A glutamate stands out on one helix of the target, its negative charge set among leucines, a valine and other largely nonpolar neighbours. The target is a death-on-curing family toxin from a type II toxin-antitoxin system of the Bacteroidota/Chlorobiota group, and the binder is a nanobody of 117 residues.

The target sequence is: MSRRRREPTWLTVTQAMVLHAETLGLFGGKSGLRDKGLLESAIARPQQIFGYEEDVSLFDLAAGYCYGLCRNHPFVDGNKRTGVLLIRAFLFMNGFSFVPVEAETVTMIEMVASDEITEASLSEWIEQSSKKRGSKKR

The starting nanobody is: QVQLQESGGGLVQPGGSLRLSCAASGSISSLTKIGWYRQAPGKQREPVAISKLSGSLEYAEPVKGRFTISRDNAQNKVYLQMNSLKPEDTAVYYCWLLDLSSSSESWGQGTQVTVSS

Co-folded model of the target and the binder:
Amino acid sequence: MSRRRREPTWLTVTQAMVLHAETLGLFGGKSGLRDKGLLESAIARPQQIFGYEEDVSLFDLAAGYCYGLCRNHPFVDGNKRTGVLLIRAFLFMNGFSFVPVEAETVTMIEMVASDEITEASLSEWIEQSSKKRGSKKR
Amino acid sequence: QVQLQESGGGLVQPGGSLRLSCAASGSISSLTKIGWYRQAPGKQREPVAISKLSGSLEYAEPVKGRFTISRDNAQNKVYLQMNSLKPEDTAVYYCWLLDLSSSSESWGQGTQVTVSS
């Protein structure tokens, strides 16, 4: 008897705002939110994908967060860096550590921002850069 | 909710050093933002040093080069090494934690640091 796939733990708009604050200096200015609706849309999209598609992996959903944020561009600054932090936070909350090579990360995120990579290719790279937690006793 | 307990405060002469410790009752992880705030008499509480979710360390401008934050996730501790202390560093120092996973924030009770001759 097969089970229905387990619903992941989702990121919230509040958590995305906290992660965006990481891209600002400790004593920097206010969050530069350009469009709250674009942020809400980017954060909601992975849940919508999960609801409509049967064979969606955690890495597809993580890619959805990052791709959606970078393409919707809801913040004045820090969209690319926030996109990377969304991947890391989402996967960690769902049992995976995202441990990419830094130089590859810069390249991949620039390609997302310039529309030079598909969301599926981003997902593949995320998977290759991730490890399941608990395989190392911690 | 994680409980925080500071130690290491005290009276020290200008130019001296102190090391503050903060013990967390629960696990701290890569999704835990943790650090130190301080409150001087008659002033608002202000951030001093933060170990950010990204892994980077940030310091308030008046303490750059003199204070060093470090963390030991395995032992659930965070430290503040304070060197070249000045009278204006006199304050109650608070350990602070934000856990992204649970969206919870915690404060310690504070430890007094007094810098005077």

Residues are numbered sequentially along each chain, not by an antibody scheme, and CDR1, CDR2 and CDR3 are the nanobody's variable loops. Every structure and every effect on binding here is a computed estimate, presumably reasonable but never measured. Each mutant is made from, and compared with, the working design, meaning the best sequence so far. At first this is the starting nanobody, which has no reliable predicted placement on the target.

With leucine 98 changed to lysine, the binder is predicted to bind the target worse. Neither version of this CDR3 residue gives a trustworthy complex, so there are no contacts to explain the decline. Leucine stays.

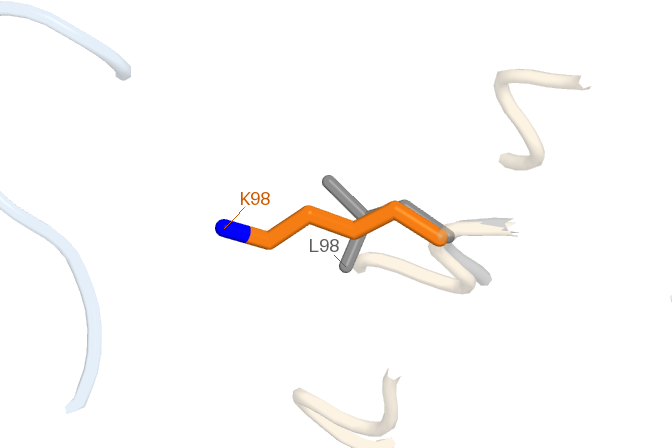
Leucine 98 to lysine, with no target residue near enough to draw; close-ups show the old side chain in gray, the new one in orange and target residues in blue. Here and below, any dashes link polar atoms that lie close in one sampled model; the text counts only contacts that most of the models share.

There is reason to expect that serine 29 to glycine, in CDR1, makes binding weaker. Glycine generally loosens a backbone, but the nanobody's placement is uncertain both before and after, so the cause remains open. The swap is dropped.

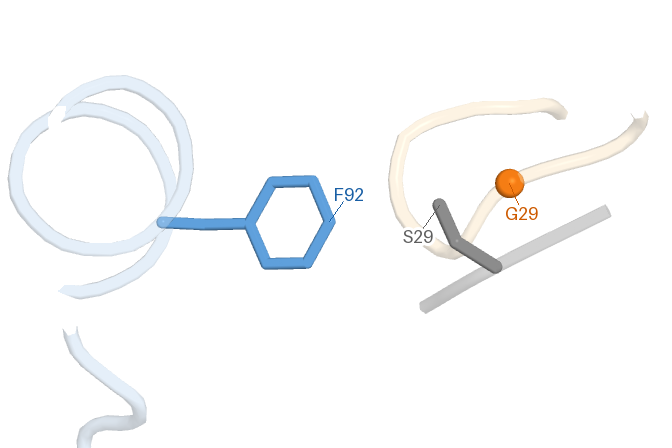
Serine 29 to glycine, shown with the target's Phe92.

The predicted effect of serine 54 to tryptophan, in CDR2, is strongly favorable. The nanobody now takes up a definite position, with Trp54 lying against the target's Leu85, Arg88 and Ala89. A broad indole ring can cover both nonpolar side chains and the hydrocarbon stem of an arginine, so it probably supplies an anchor that serine is too small to offer. This mutant becomes the working design.

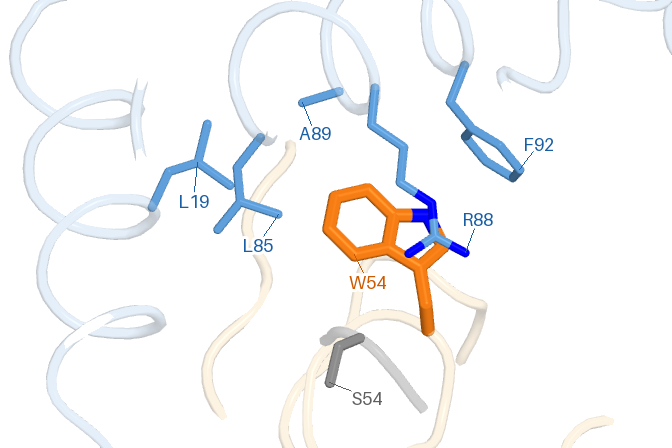
Serine 54 to tryptophan, with the target's Leu19, Leu85, Arg88, Ala89 and Phe92.

Under lysine 52 to arginine, also in CDR2, modelled affinity goes down. Lysine rests against the target's Glu22, whereas arginine forms a salt bridge with it and also reaches Gly25 and Leu26. Elsewhere, however, the binder's Pro47 loses touch with target Leu26, and its Glu58 gives up both contact with Gly25 and a hydrogen bond to the Leu26 backbone. The new salt bridge seems not to repay that disturbance, and lysine is kept.

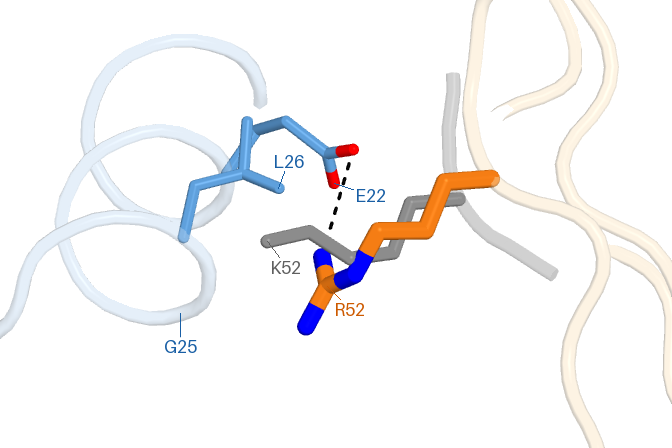
Lysine 52 to arginine, with the target's Glu22, Gly25 and Leu26.

For serine 101 to glutamate, in CDR3, predicted binding is higher. Both residues make a backbone hydrogen bond to the target's Gln15, but the longer glutamate also reaches target Met93. That added packing may account for the gain, since no salt bridge appears. Glu101 joins Trp54 in the working design.

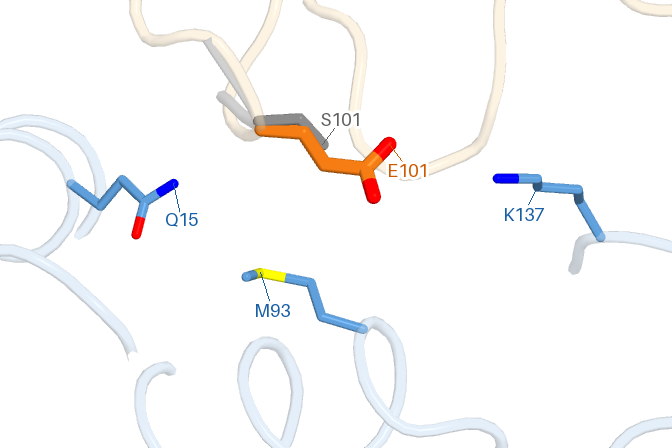
Serine 101 to glutamate, with the target's Gln15, Met93 and Lys137.

The computed effect of tryptophan 54 to glycine together with serine 103 to asparagine is strongly negative. In the working design, Trp54 covers the target's Leu19, Leu85, Arg88 and Ala89, while Ser103 in CDR3 only grazes Thr12, Thr14 and Gln15. The mutant can no longer be placed reliably. Loss of the ring is the likelier cause, although this pair cannot separate the two swaps. Neither is kept.

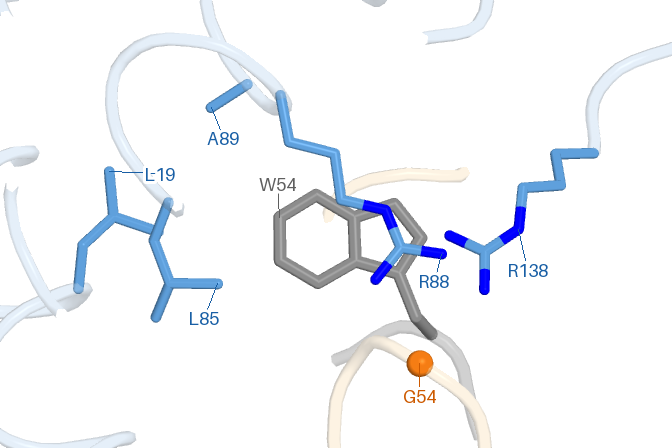
Tryptophan 54 to glycine, with the target's Leu19, Leu85, Arg88 and Ala89.

With serine 29 to threonine and serine 30 to tyrosine in place, the binder is expected to bind about as well as before. In CDR1, position 29 makes no lasting contact with either side chain, and position 30 touches the target's Phe92 as serine or as tyrosine. Offering one aromatic ring to another brings no evident benefit in this pairing, and both serines stay.

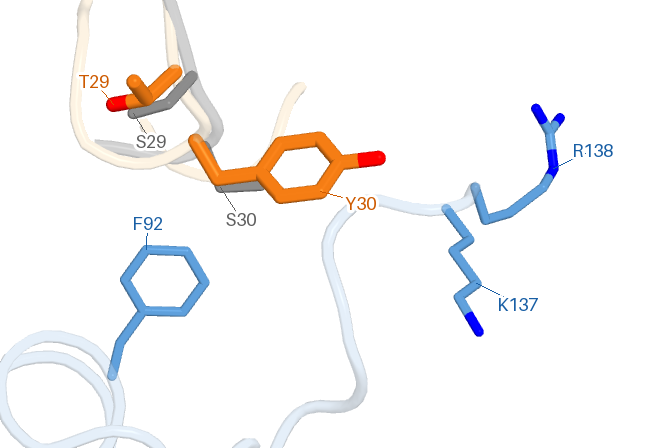
Serine 29 to threonine and serine 30 to tyrosine, with the target's Phe92, Lys137 and Arg138.

Serine 30 to glutamate combined with glutamate 58 to lysine can be expected to weaken binding. Position 30 still meets the target's Phe92. In CDR2, Glu58 lies along the target loop of Gly25, Leu26 and Phe27 and hydrogen bonds to the Leu26 backbone, whereas lysine retains only packing against Leu26. A carboxylate can accept a hydrogen bond from a backbone amide and a lysine side chain cannot, which suggests a cause, though the swap at 30 may contribute. The working design is unchanged.

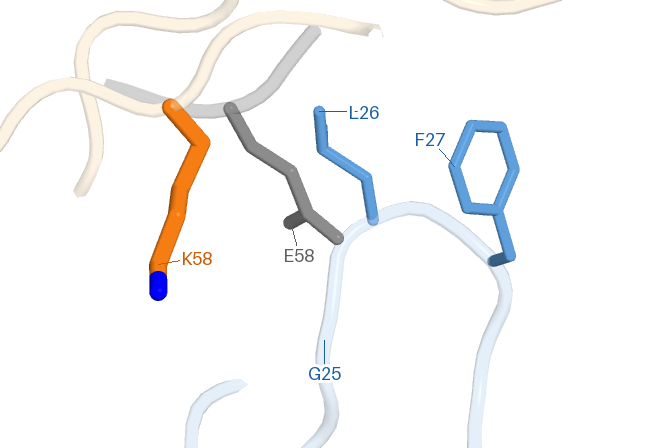
Glutamate 58 to lysine, with the target's Gly25, Leu26 and Phe27.

The modelled effect of leucine 53 to phenylalanine with serine 56 to glycine, both in CDR2, is favorable. Leu53 touches the target's Glu22 and makes a backbone hydrogen bond to it. Phenylalanine preserves both interactions and extends onto target Val18 and Leu19, a nonpolar surface well suited to its ring. Position 56 has no persistent contact either way. The wider packing is the natural explanation, but glycine could also help the loop bend. Both swaps are carried forward.

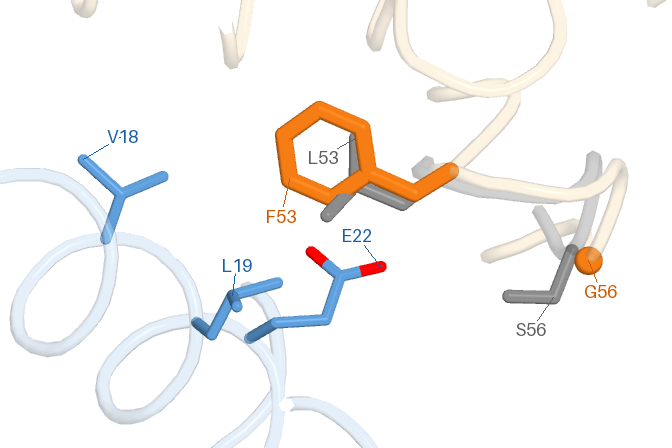
Leucine 53 to phenylalanine and serine 56 to glycine, with the target's Val18, Leu19 and Glu22.

Under leucine 31 to valine and leucine 100 to valine, predicted affinity falls sharply. Leu31 in CDR1 sits against the target's Phe92 and Met93, while Leu100 in CDR3 contacts Gln15, Val18, Leu19 and Met93 and makes a backbone hydrogen bond to Gln15. The mutant docks differently, with Val31 finding no regular partner and Val100 meeting target Thr14. Valine is nonpolar too, but it is shorter and branches closer to the backbone, so reach or shape probably matters at one or both positions. The leucines remain.

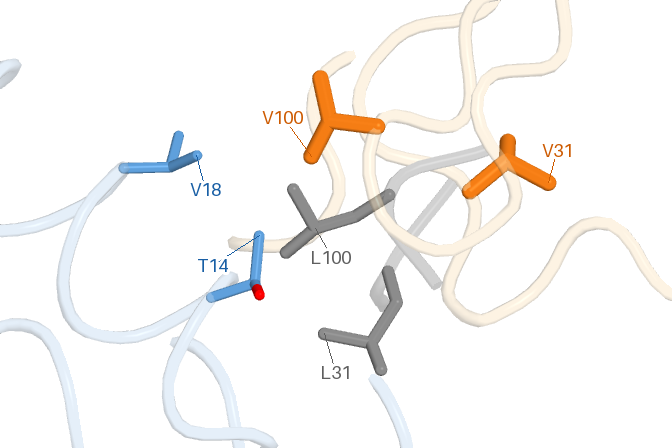
Leucine 31 to valine and leucine 100 to valine, with the target's Thr14 and Val18.

For isoleucine 50 to valine, computed binding is roughly steady. Either side chain at this CDR2 position reaches the target's Leu26, so the extra carbon of isoleucine appears dispensable. With nothing gained, the working design keeps isoleucine.

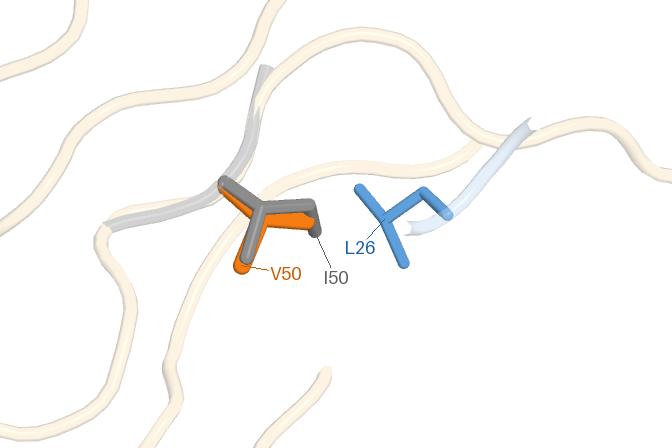
Isoleucine 50 to valine, with the target's Leu26.

The effect of phenylalanine 53 to alanine on predicted binding is strongly negative. Phe53 spans the target's Val18, Leu19 and Glu22, and with only a methyl group in its place the complex becomes uncertain. Alanine could in principle make the same backbone hydrogen bond, which points to the missing side-chain bulk as the problem. Phenylalanine stays.

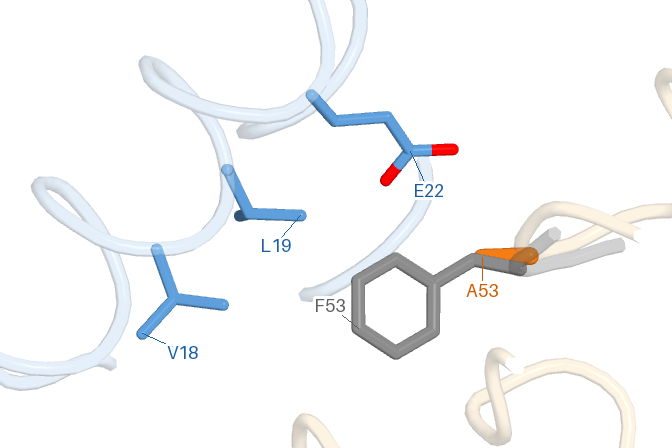
Phenylalanine 53 to alanine, with the target's Val18, Leu19 and Glu22.

With isoleucine 28 changed to leucine, the binder is predicted to bind much the same. This CDR1 position does not consistently touch the target in either form, so exchanging one isomer for another presumably leaves the interface alone. The swap is not adopted.

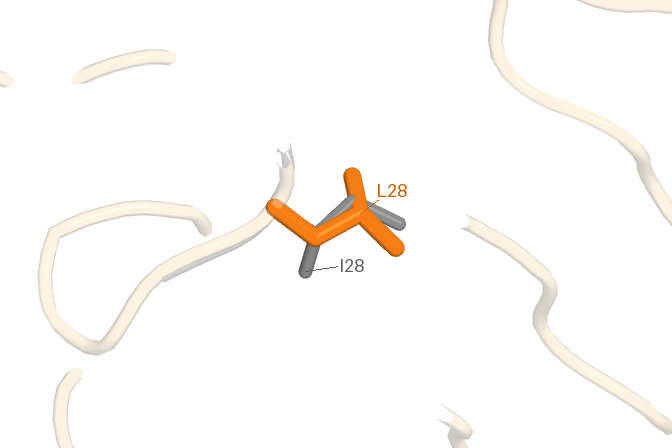
Isoleucine 28 to leucine, with no target residue near enough to draw.

There is reason to expect that serine 30 to isoleucine makes binding much weaker. Ser30 lies against the target's Phe92, and the mutant has no dependable placement. Size alone is a poor explanation, because tyrosine is tolerated here alongside Thr29. Isoleucine branches next to the backbone, unlike serine, tyrosine or glutamate, and may fit the loop badly, though the contacts cannot confirm this. Serine is retained.

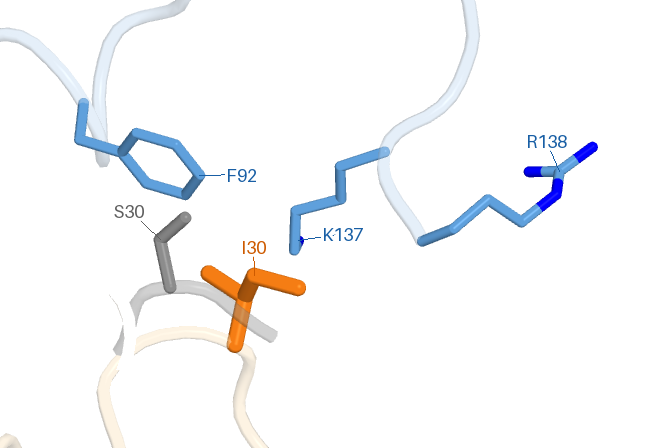
Serine 30 to isoleucine, with the target's Phe92, Lys137 and Arg138.

The predicted effect of phenylalanine 53 to serine is severely detrimental. Serine hydrogen bonds to the target's Glu22, but the ring's packing against Val18, Leu19 and Glu22 is gone. The binder's Trp54 also picks up target Phe92, while its Leu100 loses target Met93. Taken with leucine and alanine, this suggests that position 53 needs nonpolar bulk, for which a hydrogen bond is no substitute. The working design keeps Phe53.

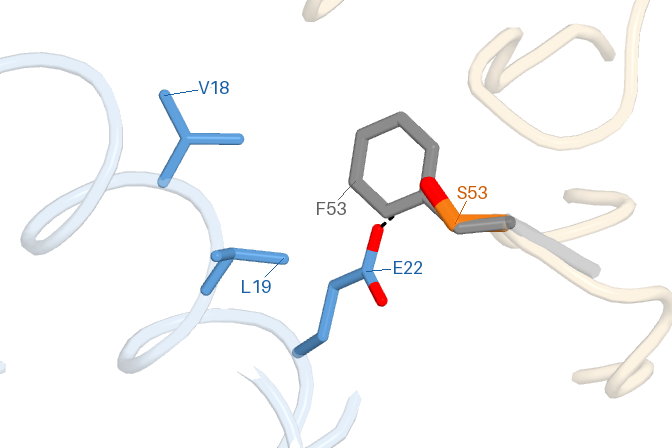
Phenylalanine 53 to serine, with the target's Val18, Leu19 and Glu22.

Under tryptophan 54 to glycine on its own, modelled affinity drops steeply. Broad contact with the target's Leu19, Leu85, Arg88 and Ala89 shrinks to a faint brush with Arg88. The contacts of CDR1 shift as well: Ser29 gains target Phe92 and Leu31 gains target Ala89, while Lys33 stops packing against target Glu22. This mutant isolates the swap at 54 and supports reading the indole as an anchor. Tryptophan stays.

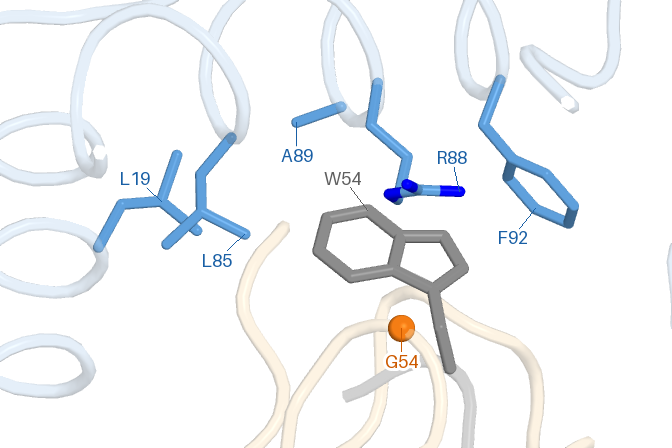
Tryptophan 54 to glycine, with the target's Leu19, Leu85, Arg88, Ala89 and Phe92.

For leucine 31 to lysine with lysine 33 to isoleucine, both in CDR1, predicted binding is far lower. Leu31 ordinarily meets the target's Phe92 and Met93, and Lys33 rests against target Glu22 in a salt bridge. The mutant cannot be positioned with any certainty. One swap brings a charge to a nonpolar patch and the other takes a charged partner from the glutamate, so either could be responsible. Both are discarded.

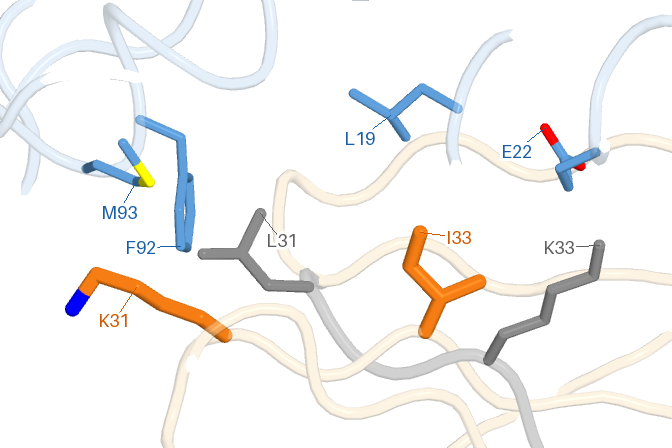
Leucine 31 to lysine and lysine 33 to isoleucine, with the target's Leu19, Glu22, Phe92 and Met93.

The best design overall carries leucine 53 to phenylalanine, serine 54 to tryptophan, serine 56 to glycine and serine 101 to glutamate. It is predicted to bind far better than the starting nanobody, and its interface is modelled with confidence.

Its sequence is: QVQLQESGGGLVQPGGSLRLSCAASGSISSLTKIGWYRQAPGKQREPVAISKFWGGLEYAEPVKGRFTISRDNAQNKVYLQMNSLKPEDTAVYYCWLLDLESSSESWGQGTQVTVSS

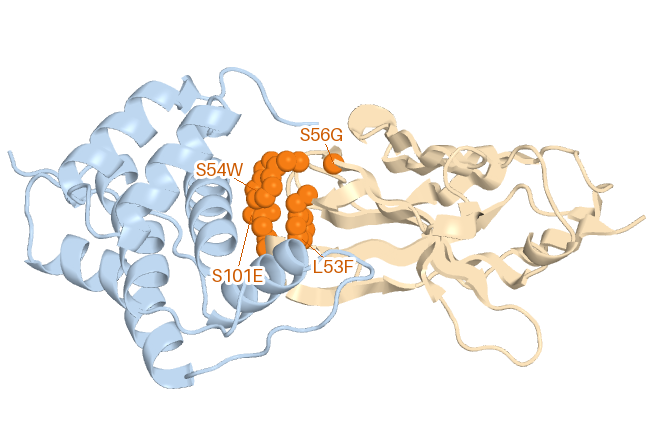
The whole final complex, with the target in pale blue, the binder in pale orange and the side chains that differ from the start as orange spheres.

Against this target, the predictions favor above all a pair of large aromatic side chains in CDR2: Phe53 over the target's Val18, Leu19 and Glu22, and Trp54 over Leu19, Leu85, Arg88 and Ala89. Leucines at binder positions 31 and 100 extend this nonpolar cover, the first to Phe92 and Met93 and the second to Val18, Leu19 and Met93. Nearer the target's loop, the binder's framework residues Pro47 and Ala60 meet Phe27, and either isoleucine or valine at 50 serves against Leu26.

Around that core, the predictions favor well-placed polar partners. These are binder Lys33 and Lys52 beside target Glu22, with Lys33 making the salt bridge, and binder Glu58 bonding to the backbone of target Leu26. Binder positions 100 and 101 make backbone hydrogen bonds to target Gln15. Glutamate is preferred to serine at 101, although its contact with Met93 does not persist in the final complex, so the reason is uncertain.

The predictions disfavor small residues at 53 or 54, isoleucine at 30 and arginine at 52. On the evidence of paired swaps only, they also argue against shortening leucines 31 and 100, reversing the charge at 58, and exchanging the nonpolar and charged roles of 31 and 33. A new salt bridge or hydrogen bond is best judged by what happens to the packing around it.